# Antibody Fv against a DUF4878 domain protein

The target is a DUF4878 domain-containing protein from the Bacteroidota/Chlorobiota group.

Target sequence: MKYMFLLLLLIAGCELIRIGPNSSGVIILSRETSIGSVYLFKAELDSNNSHAAVQILAKSDGTKYLARERYEMQSEMERLGRILANRTISLYRTDTLQNDSHRIILEFDYLKTYIFTTKKIDNQWYIVDIQNDKQ

Starting Fv, numbered sequentially along each chain: VH: QVQLQQPGSELVRPGASVKLSCKASGYDFDDFDFHWVKQRPGQGLEWIGNIYLSSGDTNYNEKFKRKATLTVDTSSNTAYMELSSLTSEDSAVYFCTVGRPVYWGQGTSVTVSS VL: DVVMTQTPLSLPVSLGDQASISCRSSQSLVDKYFPANLHWYLQKPGQSPKLLIYKVSNRFSGVPDRFSGSGSGTDFTLKISRVEAEDLGVYFCSQVTYEPFTFGGGTKLEIK

This is the structural model for those sequences.
Amino acid sequence: MKYMFLLLLLIAGCELIRIGPNSSGVIILSRETSIGSVYLFKAELDSNNSHAAVQILAKSDGTKYLARERYEMQSEMERLGRILANRTISLYRTDTLQNDSHRIILEFDYLKTYIFTTKKIDNQWYIVDIQNDKQ
Amino acid sequence: QVQLQQPGSELVRPGASVKLSCKASGYDFDDFDFHWVKQRPGQGLEWIGNIYLSSGDTNYNEKFKRKATLTVDTSSNTAYMELSSLTSEDSAVYFCTVGRPVYWGQGTSVTVSS
Amino acid sequence: DVVMTQTPLSLPVSLGDQASISCRSSQSLVDKYFPANLHWYLQKPGQSPKLLIYKVSNRFSGVPDRFSGSGSGTDFTLKISRVEAEDLGVYFCSQVTYEPFTFGGGTKLEIK
Repeated sequence: MKYMFLLLLLIAGCELIRIGPNSSGVIILSRETSIGSVYLFKAELDSNNSHAAVQILAKSDGTKYLARERYEMQSEMERLGRILANRTISLYRTDTLQNDSHRIILEFDYLKTYIFTTKKIDNQWYIVDIQNDKQ
Repeated sequence: QVQLQQPGSELVRPGASVKLSCKASGYDFDDFDFHWVKQRPGQGLEWIGNIYLSSGDTNYNEKFKRKATLTVDTSSNTAYMELSSLTSEDSAVYFCTVGRPVYWGQGTSVTVSS
Repeated sequence: DVVMTQTPLSLPVSLGDQASISCRSSQSLVDKYFPANLHWYLQKPGQSPKLLIYKVSNRFSGVPDRFSGSGSGTDFTLKISRVEAEDLGVYFCSQVTYEPFTFGGGTKLEIK
């Protein structure tokens, strides 16, 4: 355990990690996994880094956004950051939709549920949809 | 930590109305919902309805639709429930809650007596 | 309305016993994203209910791991592996899948 953690830091540099809720293990903040891409997105919102947050997004058809499109989305990322930044993820689930598509369901502060649809594009995971579950 | 402040008790006469308050603190989401729950002595819990802080949208249990009116003051994070045409059947503890529900106020004891 | 039926109504125990409380719904509570929106509360005398377990099996903050929830569809169970004095009170289940939201009638956990 200790050497494995140290080895990951040395090989990949200093990767960000988080402890998942309710003993769900360690989550590496990266686009290498679907849950990791969503946790990375949350971490960028926590840092008020709308530019980096938008880079994790892609279109619902699995294509990447143009630079102009990403620029136009920054105000929405700032709005979402005002809602979600620094909230605790109290629960998550990962549901497989298709081979390269996962639904990541996050609960914030035991009160609010957001649903993130992710797709694997060029061997990396992107967020293609974000829904607030009012029910 | 979310906290919900309710007055402890209200004594009212039959046929009158009462307006109960619930002030939330320690909660800063863009929107959330207040719920109201009735508990009579020795009886179960009954959901009255909910109201969303930001929109004022309401959902009522049909049983209470002519009894209760839910409102909210967004600027003070305060929800209100007005109970009308009070009878002895309305004597109960009324809880406000946040979420479905996650946090509970301590309840307001309403006593309807002639 | 979805009727929530709890059994037993009264559950006398000795401290250290395992306790099991059942909640049945009159219709399926399958949720689209999580296990059913089925929650468990403890109400101690003179207090408001407190959330214990939400969405069938998830412990709320600060709830000891001796509490566990399980079930699906229409049948749900709350278990306490070793009852302590602080666990005494009335337990309620609730469903919030269908309006009006409804509660079980309660189970009083008390000393034999």

All structures and effects on binding described here are computed predictions, not measurements.

## The heavy-chain loops and their neighbors

The first variant combines heavy-chain Tyr27→Asn and Tyr103→His, replacing rings that both rest on target Leu111. It ranks worse than the starting design. No reliable pose emerges, but smaller, more polar side chains plausibly cover the leucine less well.

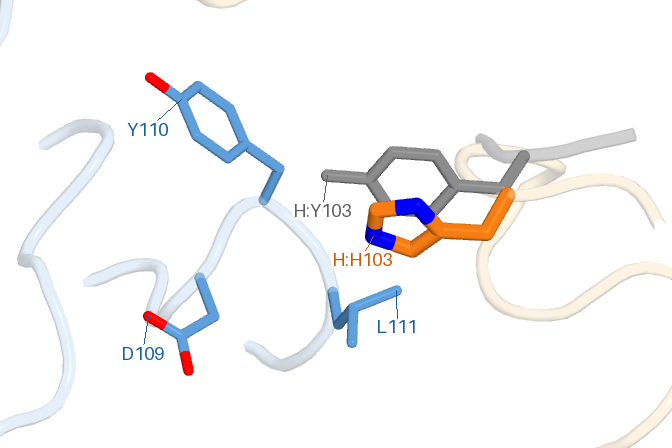
Heavy-chain Tyr103→His near target Tyr110 and Leu111, with the old side chain gray, the new one orange and target residues blue. These views use one predicted model apiece and draw its polar contacts as dashes; the text goes by what most predictions agree on, which may be fewer bonds.

Next come heavy-chain Asp30→Ala and Phe32→Pro. Asp30 lies against target Ile83, while Phe32 grazes target Lys112. The pair is predicted to impair binding. Its placement is uncertain, though proline may restrict the backbone of CDR-H1.

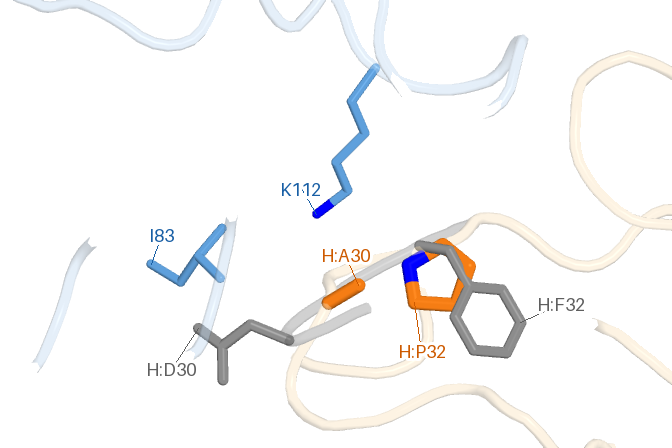
Heavy-chain Asp30→Ala and Phe32→Pro with target Ile83 and Lys112.

Heavy-chain Asp28→Tyr, Asp30→Phe and Tyr103→Arg are tried with light-chain Pro35→Tyr. Asp28 forms a salt bridge and a backbone hydrogen bond with target Arg87. The others touch target Ile83, Leu111 and, faintly, Arg93, respectively. This variant ranks far worse and has no dependable pose. Losing the salt bridge while putting a charge beside Leu111 could contribute.

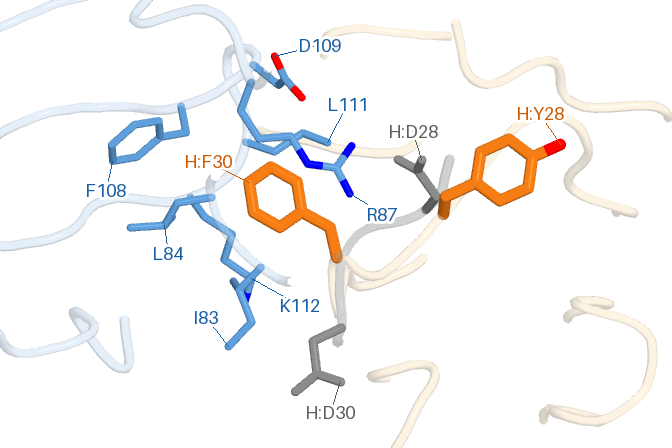
Heavy-chain Asp28→Tyr and Asp30→Phe near target Ile83 and Arg87.

Heavy-chain Asp31→Gln alters a residue with a backbone hydrogen bond to target Lys112. The result ranks worse. The new pose is unresolved, and the old contact offers little explanation, since a backbone bond needs no particular side chain.

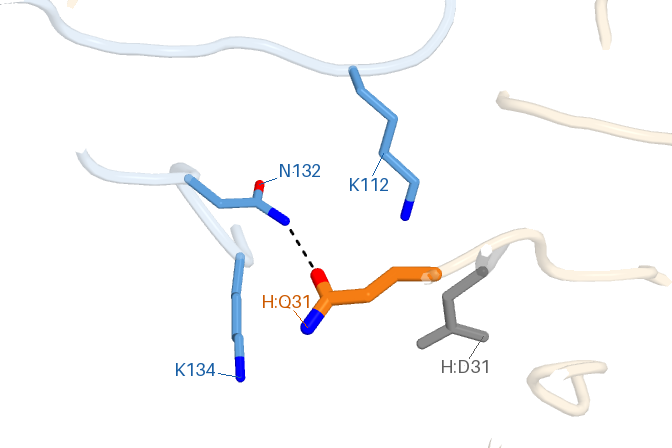
Heavy-chain Asp31→Gln with target Lys112, Asn132 and Lys134.

Another variant joins heavy-chain Asp28→Asn, Arg100→Lys and Val102→Asp with light-chain Phe34→Trp. Asp28 pairs with target Arg87, Arg100 hydrogen-bonds to the backbone of target Gln135, and Val102 meets target Tyr110 and Leu111. Phe34 lies on target Leu91, Arg93 and Ile105. Predicted binding is impaired, with no trustworthy pose. Neutralizing Asp28 and charging the hydrophobic site at 102 are plausible causes, though neither is isolated.

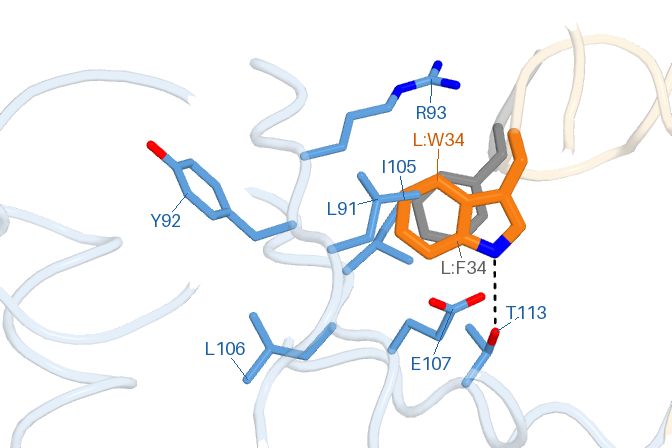
Light-chain Phe34→Trp near target Leu91, Arg93, Ile105 and Thr113.

Heavy-chain Val98→Ala trims a CDR-H3 residue that only brushes target Leu111. It ranks worse and cannot be placed with confidence. So faint a contact hardly explains this; the valine may instead support the loop.

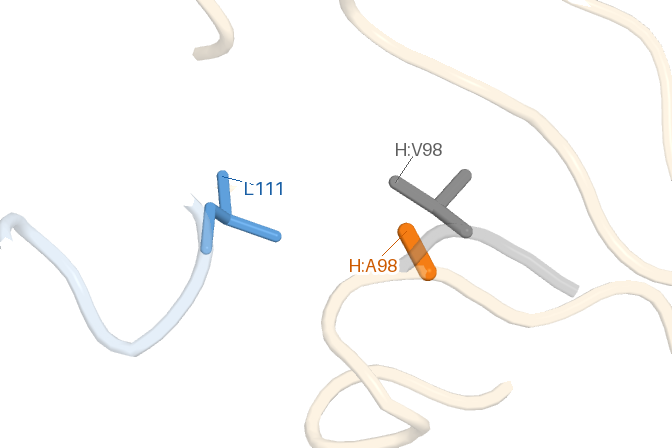
Heavy-chain Val98→Ala beside target Leu111.

That position changes again in heavy-chain Val98→Asn, alongside Phe29→Ile. The Phe29 ring sits among target Arg87, Phe108, Asp109, Leu111 and Lys112. Together the replacements are predicted to impair binding. The pose is unclear, but isoleucine may fill this site less well, and asparagine may lack the support that valine gives.

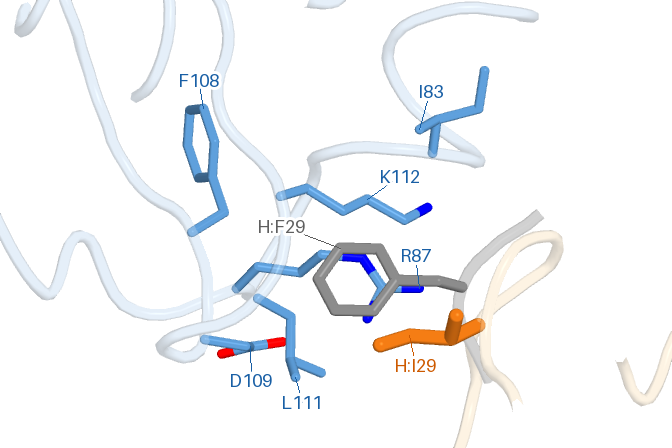
Heavy-chain Phe29→Ile among target Arg87, Phe108, Leu111 and Lys112.

## The light-chain face

Light-chain Phe60→Tyr adds a hydroxyl to a CDR-L2 ring that contacts target Tyr110, while heavy-chain Tyr27→Ala removes a ring from target Leu111. The combination ranks worse, without a settled pose. Uncovering Leu111 would fit the earlier Tyr27→Asn result, although the hydroxyl could also matter.

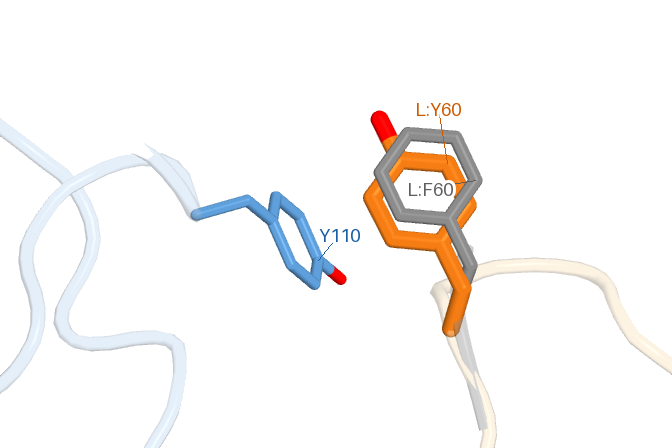
Light-chain Phe60→Tyr beside target Tyr110, with the variant overlaid on the earlier design's pose.

Light-chain Tyr33→Ser, Pro35→Val, Tyr54→Ile and Ser61→His arrive together. Tyr33 covers target Arg103, Ile105, Ile115 and Asp133 and makes a backbone hydrogen bond with target Arg93, which Pro35 skims. Framework Tyr54 hydrogen-bonds to target Glu107, and both it and Ser61 touch target Tyr110. This set also ranks worse. No firm pose is available, but serine seems too small to cover the strands as Tyr33 does.

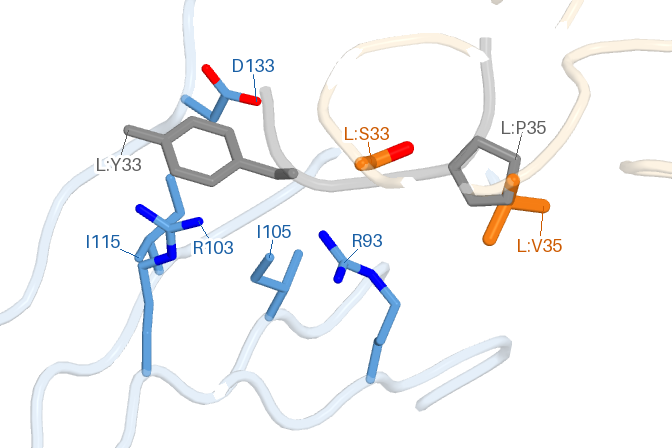
Light-chain Tyr33→Ser and Pro35→Val near target Arg93, Arg103, Ile105 and Ile115.

Light-chain Asn58→Gln lengthens an amide lying against target Leu91. The ranking is essentially unchanged, so the starting design remains the current lead. Glutamine keeps that contact. Heavy-chain Tyr27 gains contact with target Arg87 and Asp109, while light-chain Lys55 loses its salt bridge to target Glu107, changes that may offset each other.

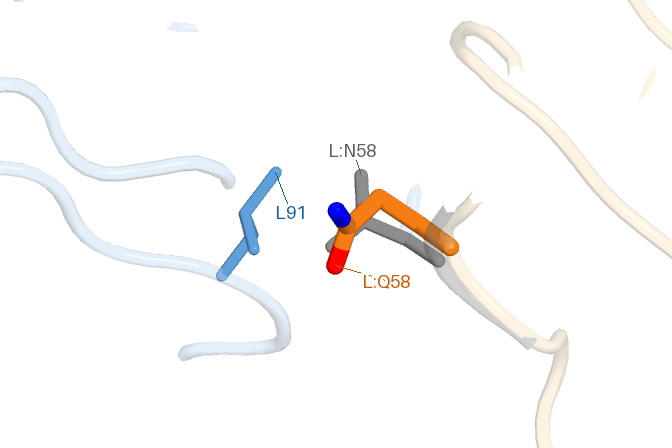
Light-chain Asn58→Gln against target Leu91.

## CDR-H1 beside target Lys112

Heavy-chain Phe32→Val puts a small, branched side chain in place of the ring that grazes target Lys112. The variant ranks far better and becomes the current lead. Val32 now sits against Lys112, and heavy-chain Tyr27 reaches target Arg87 and hydrogen-bonds to target Asp109. Heavy-chain Phe29 meanwhile lets go of target Arg87, Phe108 and Lys112. Removing bulk, without proline's backbone restriction, probably lets the loop settle differently.

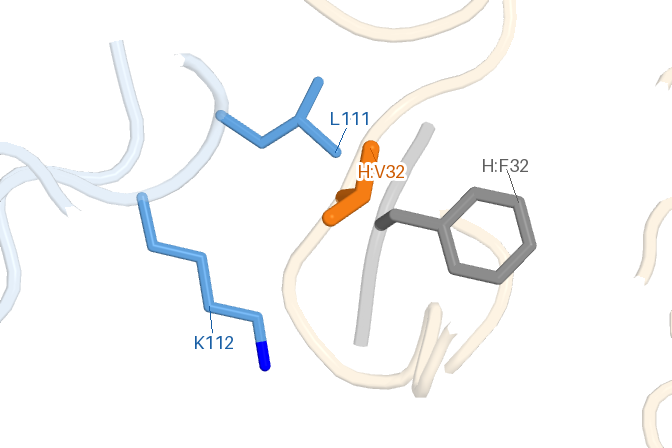
Heavy-chain Phe32→Val beside target Leu111 and Lys112.

## Around target Glu107 and Arg87

Heavy-chain Arg100→Lys is combined with light-chain Phe34→Trp, Asn37→Asp and Tyr54→Glu. In the current lead, Arg100 forms a salt bridge with target Glu107. Tyr54 hydrogen-bonds to that glutamate and the backbone of target Ser90, and touches target Tyr110. Phe34 rests on target Leu91, Arg93 and Ile105, and Asn37 just reaches target Gln135.

The set is predicted to improve binding, and all four replacements carry forward. Trp34 keeps the old contacts, extends to target Tyr92, Leu106 and Glu107, and hydrogen-bonds to target Thr113. Lys100 and Asp37 make no lasting target contact. Glu54 stays on Tyr110 but brings a like charge near Glu107, which now pairs with light-chain Lys55. Light-chain Asn58 gains a hydrogen bond to target Asn22. The broad indole is an appealing explanation, but it is not isolated, and it also appeared in an earlier variant that ranked worse.

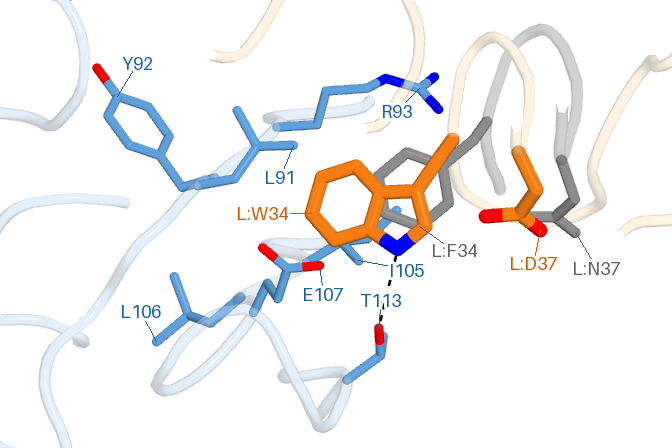
Light-chain Phe34→Trp and Asn37→Asp with target Leu91, Ile105, Glu107 and Thr113.

Heavy-chain Tyr27→Trp is paired with the reversion light-chain Glu54→Tyr. Tyr27 now hydrogen-bonds to target Arg87 and Asp109 and touches target Leu111, while Glu54 sits by target Glu107 and Tyr110. The pair ranks far worse than the current lead. Trp27 retains only Leu111. Tyr54 regains its hydrogen bond to Glu107, but light-chain Lys55 loses its salt bridge and light-chain Asn58 its bonds to target Asn22 and Ser90. Losses on either chain could account for the drop.

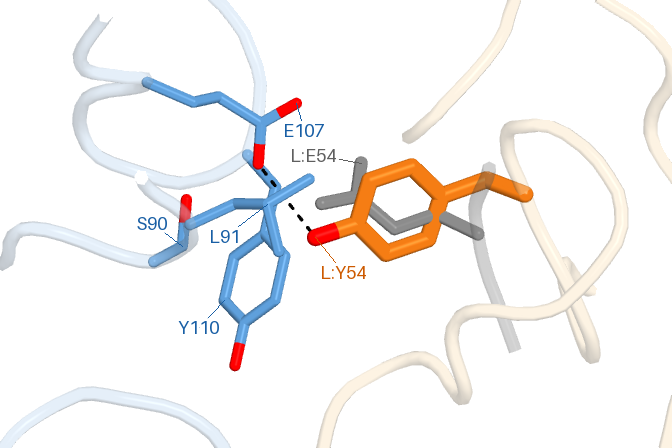
Light-chain Glu54→Tyr with target Ser90, Leu91, Glu107 and Tyr110.

Heavy-chain Asp31→Trp comes with light-chain Glu54→Asp. Asp31 by now has only marginal contact with target Lys112 and Tyr114, and Glu54 still lies near target Glu107 and Tyr110. This variant ranks better and takes over as the current lead. Trp31 nestles among target Ile83, Arg87, Phe108, Leu111 and Lys112, with a backbone hydrogen bond to Lys112. Asp54 keeps much the same surroundings, while light-chain Asp31 ends up near the like-charged target Asp133. The likeliest source of the gain is the indole filling a largely hydrophobic site, as glutamine presumably could not, though the shorter acid may also help.

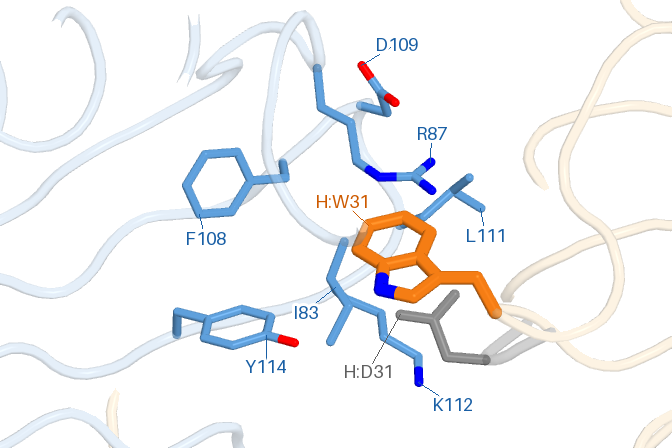
Heavy-chain Asp31→Trp among target Ile83, Arg87, Phe108, Leu111 and Lys112.

## CDR-L1 on the target strands

Light-chain Tyr33→Trp, Trp34→Met and Arg59→Met accompany heavy-chain Tyr27→Asn. Tyr33 and Trp34 cover the strands around target Ile105, Arg59 makes a backbone hydrogen bond with target Tyr110, and Tyr27 bonds to target Arg87 and Asp109. Binding is predicted to be greatly impaired.

The pose shifts, and Asn27 has no stable target contact. Trp33 preserves the tyrosine's contacts, and Met59 adds a backbone bond to target Asn22, but Met34 loses target Tyr92 and the hydrogen bond to target Thr113. The salt bridges from heavy-chain Asp28 and light-chain Lys55 also disappear. Weakening anchors on both chains probably unsettles the interface.

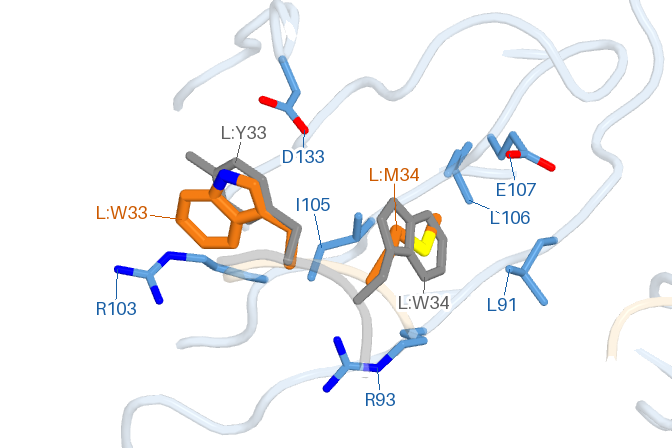
Light-chain Trp34→Met and Tyr33→Trp near target Leu91, Arg93, Arg103 and Ile105.

## What the target favors

The best design carries heavy-chain Asp31→Trp, Phe32→Val and Arg100→Lys with light-chain Phe34→Trp, Asn37→Asp and Tyr54→Asp. It ranks far better than the start, and its interface is predicted with confidence.

Final Fv: VH: QVQLQQPGSELVRPGASVKLSCKASGYDFDWVDFHWVKQRPGQGLEWIGNIYLSSGDTNYNEKFKRKATLTVDTSSNTAYMELSSLTSEDSAVYFCTVGKPVYWGQGTSVTVSS VL: DVVMTQTPLSLPVSLGDQASISCRSSQSLVDKYWPADLHWYLQKPGQSPKLLIDKVSNRFSGVPDRFSGSGSGTDFTLKISRVEAEDLGVYFCSQVTYEPFTFGGGTKLEIK

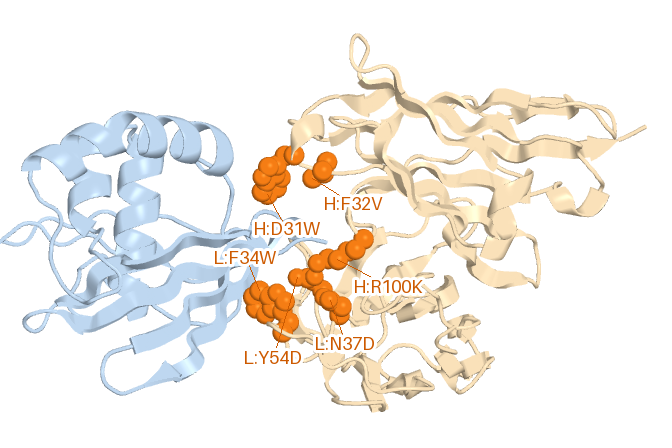
The final complex, with the target pale blue, the binder pale orange and side chains that differ from the start as orange spheres.

The predictions favor aromatic cover on two target surfaces. Around target Arg87 and Leu111, heavy-chain Trp31 supplies bulk, Tyr27 a ring with a hydrogen-bonding hydroxyl, and Asp28 a complementary charge. A small valine at heavy-chain 32 is the only improvement shown in isolation. On the strands around target Ile105, the predictions favor large rings at light-chain 33 and 34, with tryptophan at 34 also bonding to target Thr113.

Between these surfaces, heavy-chain Val102 and light-chain Phe60 give hydrophobic contact with target Tyr110, light-chain Lys55 pairs with target Glu107, and light-chain Asn58 bonds to target Asn22 and Ser90. An acid at light-chain 54 is tolerated despite the nearby like charge.

The predictions disfavor glutamine at heavy-chain 31 and alanine at heavy-chain 98, each tested alone. With less certainty, because other replacements came along, they also argue against replacing heavy-chain Tyr27 or Asp28, putting proline at heavy-chain 32, charging heavy-chain 102 or 103, and removing the rings at light-chain 33 and 34.